Designing a minibinder against beta-phosphoglucomutase

Target, beta-phosphoglucomutase: MRERKELEGTEGTQGGRGAVIFDMDGVMVDTAEQHYAAWQRVFAEVGREFSEAEFRATFGMRNPEILRRFLGDDLSEERIEELGRRKEVYYRDLVREQVRPAPGLLSLLRELRAHGFKIAVGTSAPRENIELVLEALEISEEMDAVVGGADVVQGKPAPDTFLLAARRCGVPPERCLVIEDAPAGLAAARAAGMRSIGITGTKPRQALSEADLVVDSLTEVGVEVVERLLNLKG

Starting binder: QSRQDEVKEIAREMITPIFHLEFLVFAAMEAAREQAARARRRGGSPEDREAAERAERLAERLQRLLERLEELRERLAAILQ

Predicted starting complex, target first:
Amino acid sequence: MRERKELEGTEGTQGGRGAVIFDMDGVMVDTAEQHYAAWQRVFAEVGREFSEAEFRATFGMRNPEILRRFLGDDLSEERIEELGRRKEVYYRDLVREQVRPAPGLLSLLRELRAHGFKIAVGTSAPRENIELVLEALEISEEMDAVVGGADVVQGKPAPDTFLLAARRCGVPPERCLVIEDAPAGLAAARAAGMRSIGITGTKPRQALSEADLVVDSLTEVGVEVVERLLNLKG
Amino acid sequence: QSRQDEVKEIAREMITPIFHLEFLVFAAMEAAREQAARARRRGGSPEDREAAERAERLAERLQRLLERLEELRERLAAILQ
Repeated sequence: MRERKELEGTEGTQGGRGAVIFDMDGVMVDTAEQHYAAWQRVFAEVGREFSEAEFRATFGMRNPEILRRFLGDDLSEERIEELGRRKEVYYRDLVREQVRPAPGLLSLLRELRAHGFKIAVGTSAPRENIELVLEALEISEEMDAVVGGADVVQGKPAPDTFLLAARRCGVPPERCLVIEDAPAGLAAARAAGMRSIGITGTKPRQALSEADLVVDSLTEVGVEVVERLLNLKG
Repeated sequence: QSRQDEVKEIAREMITPIFHLEFLVFAAMEAAREQAARARRRGGSPEDREAAERAERLAERLQRLLERLEELRERLAAILQ
């Protein structure tokens, strides 16, 4: 008997009530410790100690910049590529073993889905890191859309990441809520015509003033908050 | 050289407007689908079936336009690689 085809007839873009688009690092997970441990290992392999103070001073910089800063400007591109690849392998191994969801994340995702919201990720991270985090937290199936750094040419503060996430969810921007921890991401949400929640931690509350609401934890965010920010009725 | 820079600038500037077009086309497509659904709910009169079929054809054409806009946006992104 012929294999039944997937049910395509109702795949329409019904959108649901709206979408919540999560940034990954600093919102869904905190992976700073794994980044630090991975760098410590790489630097130890080349005979250099790498302190927490040095890590904090360079967190957020690109791998080549970090490597040149601490190992010298005369590193070949090939050497930089190899050490960077090593660092990312170590980082991913640690994340697979150690990553934990931000407080309140898993209950919020369940609540959002139960109330008909689409859920998306909008991050600057490379695809491999996104997939690893989602798999480790066992939430890959909870996402209606996943947009990473490789999916767009213009990153935050350009709106592209969030616009693509919304498009993949089939939800117009005015029914999307972005949850972010950084000013560039809040600016991207504004440029996309979306409402936003700023989560403290990476930046102090004052840096997140562009957000429509600022919280210290996802535990402060429930469906009622989302409905209010999107002007919806329960 | 300068021509390549100019092409990339234009491509960069077009990405966001194309997204907005996609959302407009998407909204029109959803409206056409709702119109078809309403006509089907009214019953099976020849007029209702004809209205539903017209709305369904419009929705199909808008779906194809949406797909072409998505393809264009992806091709512009490839230029910016």

Every structure and binding outcome here is computed rather than measured.

1. Q: With F26L/E70K, does the binder become less sticky toward the target? A: Yes, it is predicted to be far less sticky than the starting design, our template (the best design so far). In the template, binder Phe26 rests against target Gly170, and binder Glu70 forms a salt bridge with target Arg167. The new design has no reliable placement. Lys70 may repel the arginine, but the two effects cannot be separated.

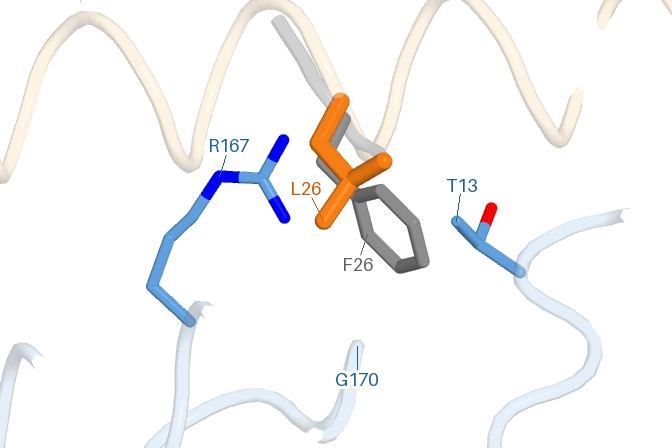
F26L laid onto the template's pose near target Thr13, Arg167 and Gly170, with the old side chain gray, the new one orange and target residues blue. Only one of the repeated predictions is pictured each time, with dashes for its possible hydrogen bonds; the description keeps to bonds found in a majority of the models.

2. Q: Does F19H/E22D make this a weaker binder? A: Yes, a much weaker one by prediction, with no dependable docking. Binder Phe19 had covered target Leu163 and Leu164, while binder Glu22 paired with target Arg167. Histidine is more polar than phenylalanine and aspartate is shorter than glutamate, so either could be responsible.

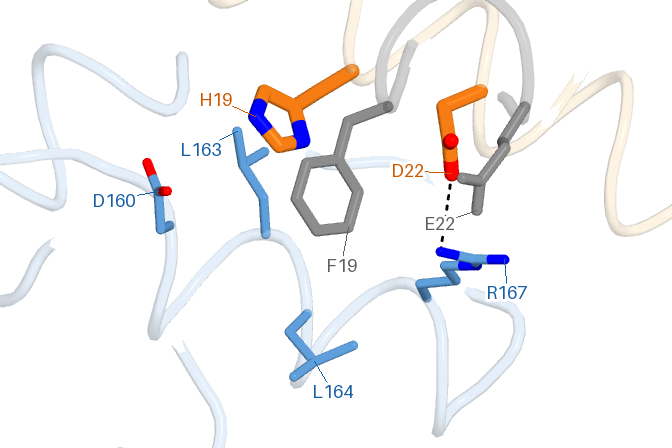
F19H/E22D beside target Asp160, Leu163, Leu164 and Arg167.

3. Q: Does E22W gain or lose affinity? A: It loses a great deal of predicted affinity. Binder Glu22 both lies along target Arg167 and complements its charge, whereas the tryptophan design finds no convincing position. This lone replacement suggests that the site needs the acid, cannot accommodate a bulky ring, or both.

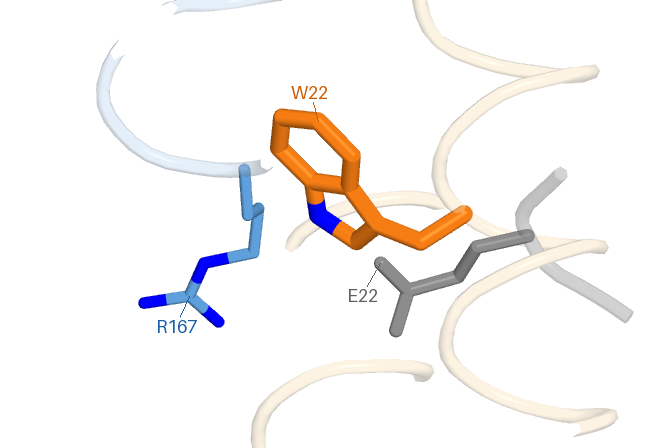
E22W beside target Arg167.

4. Q: Is the binder less sticky with E22Q/L80R? A: Yes, far less in the prediction, and its placement is uncertain. Glutamine keeps roughly the shape of binder Glu22 but cannot form its salt bridge with target Arg167. Arginine puts a charge where binder Leu80 met the nonpolar target Val153. Either could hurt.

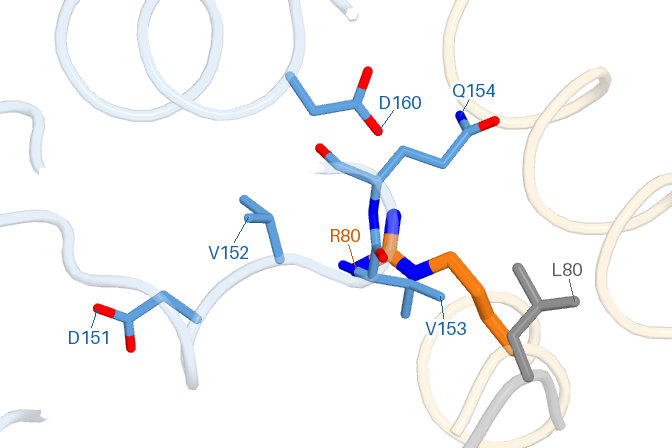
L80R laid onto the template's pose near target Asp151, Val152, Val153, Gln154 and Asp160.

5. Q: Does L80V weaken binding? A: No, predicted binding is stronger, in fact, and this design becomes the template. On the binder's second helix, Val80 touches target Val153 just as leucine did. The contact stays nonpolar, but that does not explain the gain.

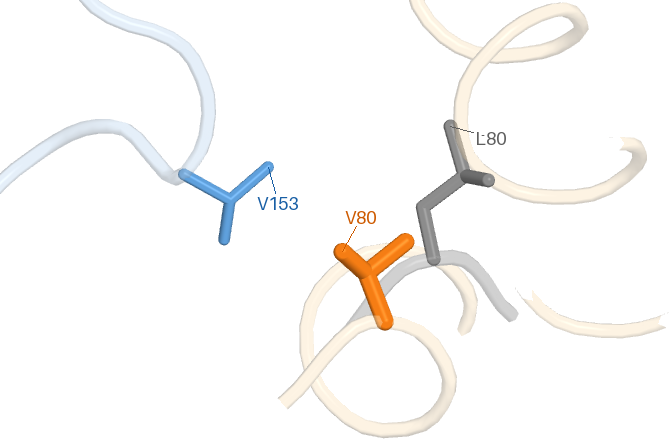
L80V beside target Val153.

6. Q: Is affinity gained or lost with A27K? A: Predicted affinity is lost, so the template stays. Neither alanine nor lysine at this position on the binder's first helix keeps a lasting contact with the target, which leaves the drop unexplained.

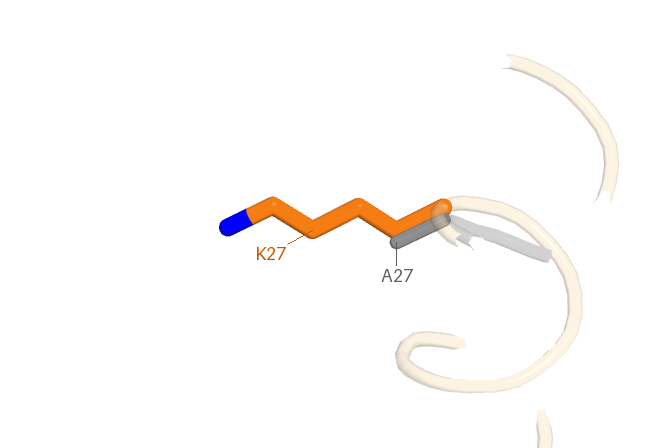
A27K with the template laid onto the new pose and no target residue close enough to draw.

7. Q: Does E22K/F23V/E34I leave the binder less sticky? A: Yes, much less, as modelled, and no trustworthy complex emerges. Binder Lys22 reverses the charge that paired with target Arg167. Binder Val23 replaces a ring that spanned target Ala166, Arg167, Val171, Pro172 and Pro173, while binder Glu34 had no regular partner. The reversal fits the earlier losses at position 22, though it is not tested alone.

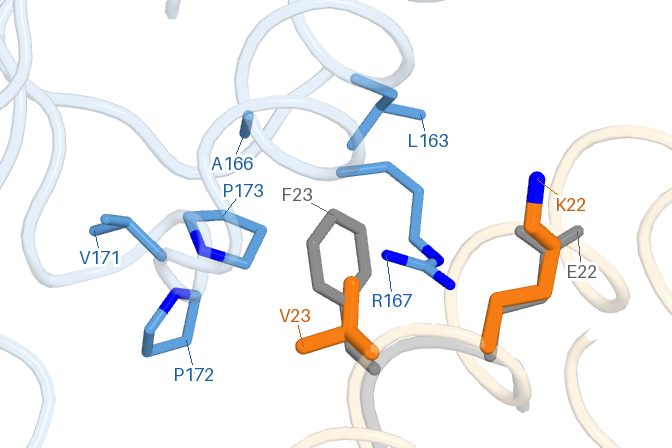
E22K/F23V laid onto the template's pose near target Leu163, Ala166, Arg167, Val171, Pro172 and Pro173.

8. Q: Is T16N/R38H/A77D a weaker binder? A: Yes, it is predicted to be far weaker, with no clear binding position. The original residues only graze the target: binder Thr16 at target Pro159, Asp160 and Leu163, binder Arg38 at target Glu6, and binder Ala77 at target Val153. Such faint contacts do not reveal the cause.

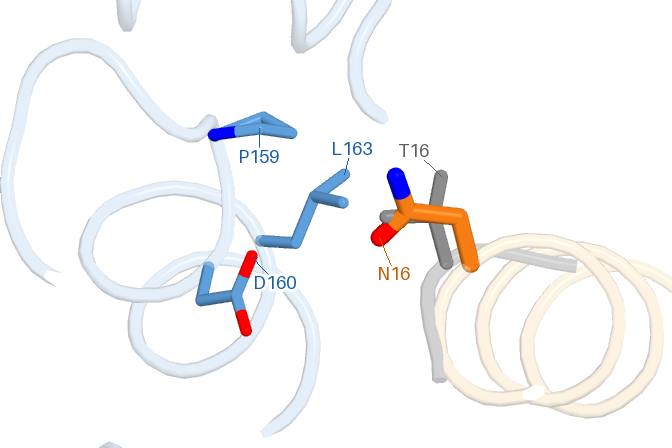
T16N laid onto the template's pose near target Pro159, Asp160 and Leu163.

9. Q: Does F19L/A39L gain or lose affinity? A: Computed affinity falls sharply. Binder Leu19 meets target Asp160 and Leu163, giving up the ring's contacts with Leu164 and Arg167, while binder position 39 stays out of steady contact. The binder also shifts: its Ile15 reaches target Val153, its Thr16 hydrogen-bonds to target Asp160, and its His20 meets target Leu163. These additions apparently do not compensate.

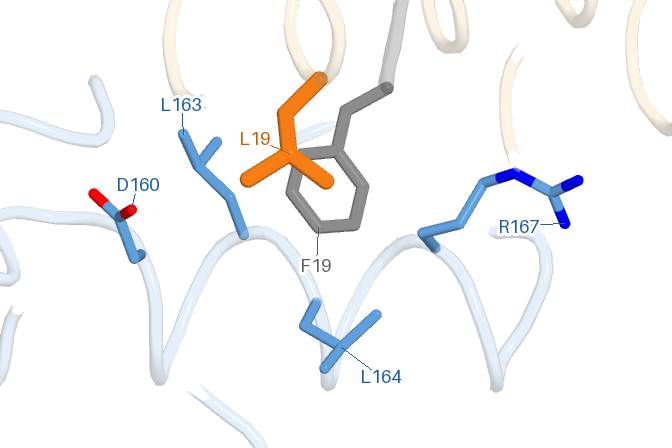
F19L beside target Asp160, Leu163, Leu164 and Arg167.

10. Q: With F26L/A27K, is the binder less sticky? A: No, it is predicted to be stickier, and both replacements join the template. Binder Leu26 keeps target Gly170 and adds Val171. Binder Lys27, where alanine had no partner, lies against target Pro172 and forms a salt bridge with Glu174. Elsewhere, binder Glu30 pairs with target Arg175 and binder Arg33 hydrogen-bonds to target Gln14, although binder Arg73 approaches the like-charged target Arg167. Since A27K alone did worse, the smaller Leu26 may be what lets the lysine reach this loop.

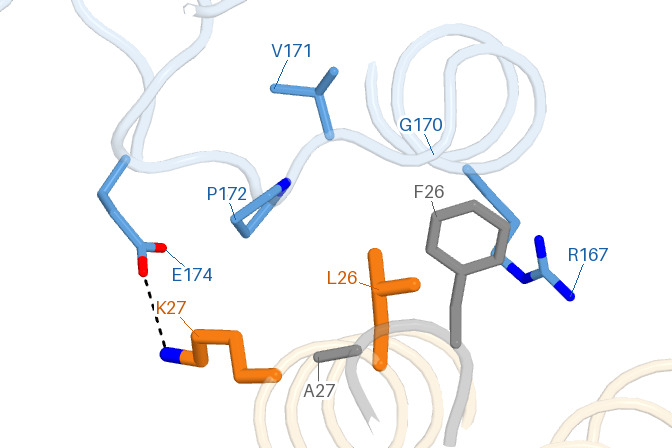
F26L/A27K beside target Arg167, Gly170, Val171, Pro172 and Glu174.

11. Q: Does R12K/F19L/F23A weaken the binder? A: No, modelled binding is stronger, and all three are carried forward. Binder Lys12 retains target Gln154 and adds Val153. Binder Leu19 holds target Leu163 and Leu164, trading Arg167 for Asp160. Binder Ala23 keeps only target Pro173 from the ring's broad footprint. Binder Thr16 now hydrogen-bonds to target Gln154 and Asp160 and leans on Pro159, while binder Arg33 and Gln81 let go of target Gln14 and Val153, respectively. Removing both rings may let the helix settle better, which could explain why F19L fares differently than in design 9, but no single replacement can be credited.

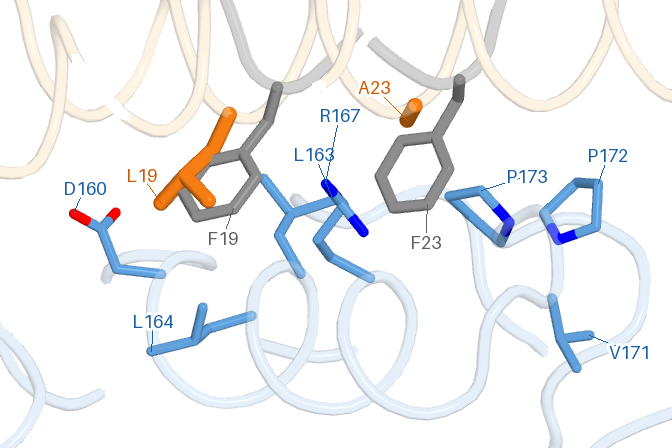
F19L/F23A beside target Asp160, Leu163, Leu164, Arg167, Val171, Pro172 and Pro173.

12. Q: Does E30S gain or lose affinity? A: Neither; predicted affinity is about the same, and the template stays. Binder Glu30 lay against target Pro172 and paired with Arg175, whereas serine only brushes target Gly170 and Pro172. Binder Val80 also leaves target Val153. This salt bridge therefore seems dispensable.

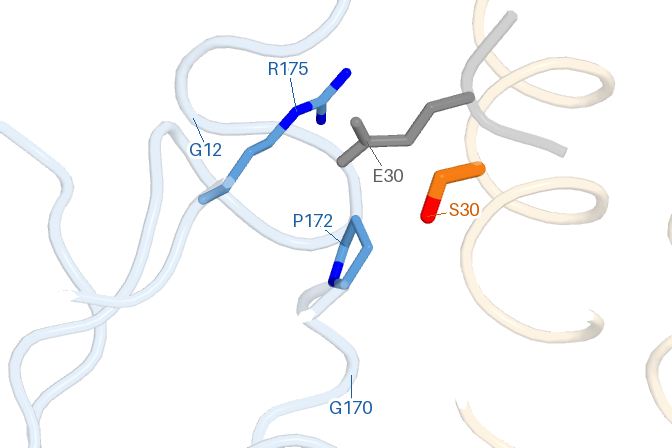
E30S beside target Gly12, Gly170, Pro172 and Arg175.

13. Q: Does L26I/E30Q/L66H make the binder less sticky? A: Yes, far less, by computation. Binder residue 26 moves from target Gly170, Val171 and Pro172 to Arg167. Binder Gln30 trades target Pro172 and Arg175 for a hydrogen bond to the Gly170 backbone. Binder His66 touches target Arg167 as leucine did, and binder Glu70 now presses against it too. Poorer coverage of the loop may be the cost, but the three effects are entangled.

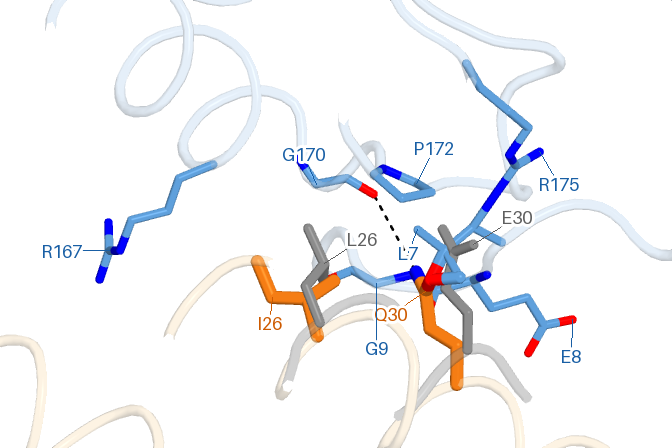
L26I/E30Q beside target Leu7, Glu8, Gly9, Arg167, Gly170, Pro172 and Arg175.

14. Q: Does L19I make a weaker binder? A: Yes, a far weaker one is predicted. Binder Ile19 still touches target Asp160 and Leu163 but loses Leu164. Isoleucine branches closer to the backbone than leucine does, so shape seems to matter beyond hydrophobicity. Design 9 lost the same contact and also fared much worse.

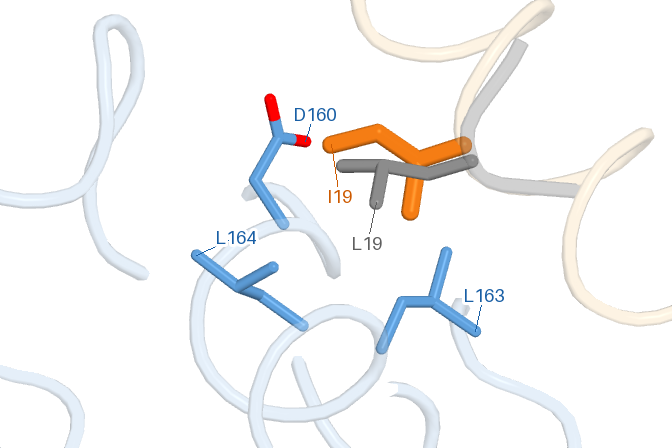
L19I beside target Asp160, Leu163 and Leu164.

15. Q: Is affinity gained or lost with E30V? A: Predicted affinity is gained, and this becomes the template. Binder Val30 stays against target Pro172, binder Glu34 takes over the salt bridge to target Arg175, and binder Val80 leaves target Val153. Valine plausibly suits the nonpolar proline ring better than glutamate or serine, while an acid one helical turn away supplies the charge.

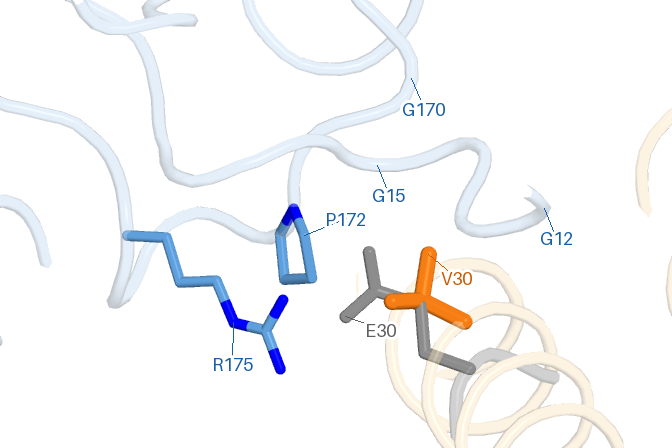
E30V beside target Gly12, Gly15, Gly170, Pro172 and Arg175.

16. Q: With R33N, does the binder become less sticky? A: No, it is predicted to be about equally sticky, and the template is kept. Neither arginine nor asparagine at binder position 33 holds on to the target here, which fits the neutral result.

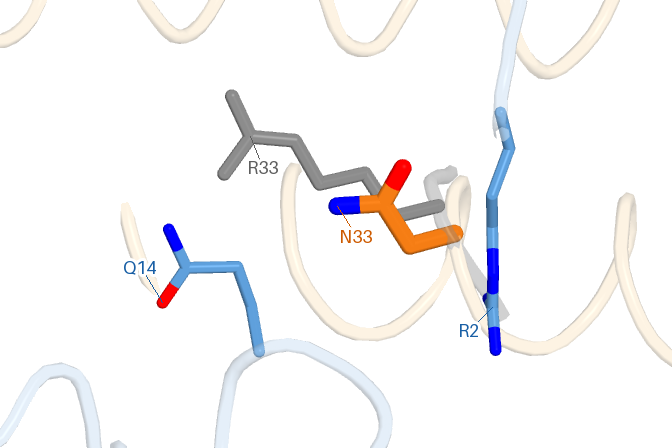
R33N with target Arg2 and Gln14.

The best overall is design 15, which carries R12K/F19L/F23A/F26L/A27K/E30V/L80V. It is predicted to bind far better than the start, with a confidently modelled interface.

Final binder: QSRQDEVKEIAKEMITPILHLEALVLKAMVAAREQAARARRRGGSPEDREAAERAERLAERLQRLLERLEELRERLAAIVQ

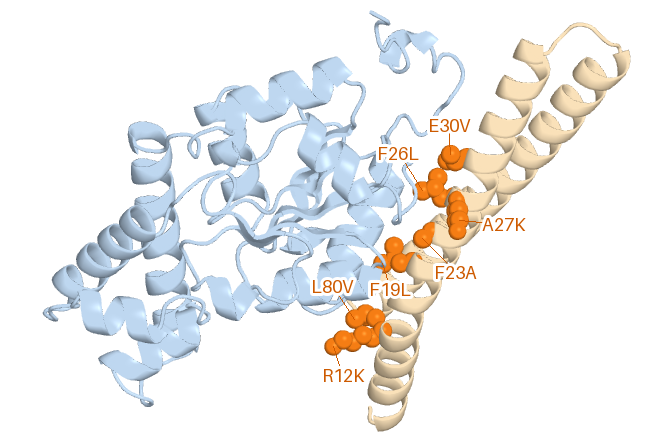
The final complex, with the target pale blue, the binder pale orange and side chains that differ from the start as orange spheres.

The predictions favor a binder whose first helix follows the target from Val153 to Arg175. Target Arg167 is met by binder Glu22, Glu70 and Leu66. Every design that replaces either acid does far worse, though only position 22 is tested alone. At one end, binder Lys12 and Ile15 cover target Val153, and binder Thr16 offers hydrogen bonds to target Gln154 and Asp160. Binder position 19 is best served by a nonpolar side chain reaching both target Leu163 and Leu164, here leucine alongside His20 and a small Ala23.

Along the target's Gly170 to Arg175 loop, the predictions favor nonpolar binder Leu26 and Val30, with binder Lys27 and Glu34 opposite target Glu174 and Arg175. Valine is preferred to leucine at binder position 80, although it ends without a steady contact. They argue against giving up the acids around target Arg167, using isoleucine at binder position 19, or introducing A27K or F19L without the replacements that accompanied their gains.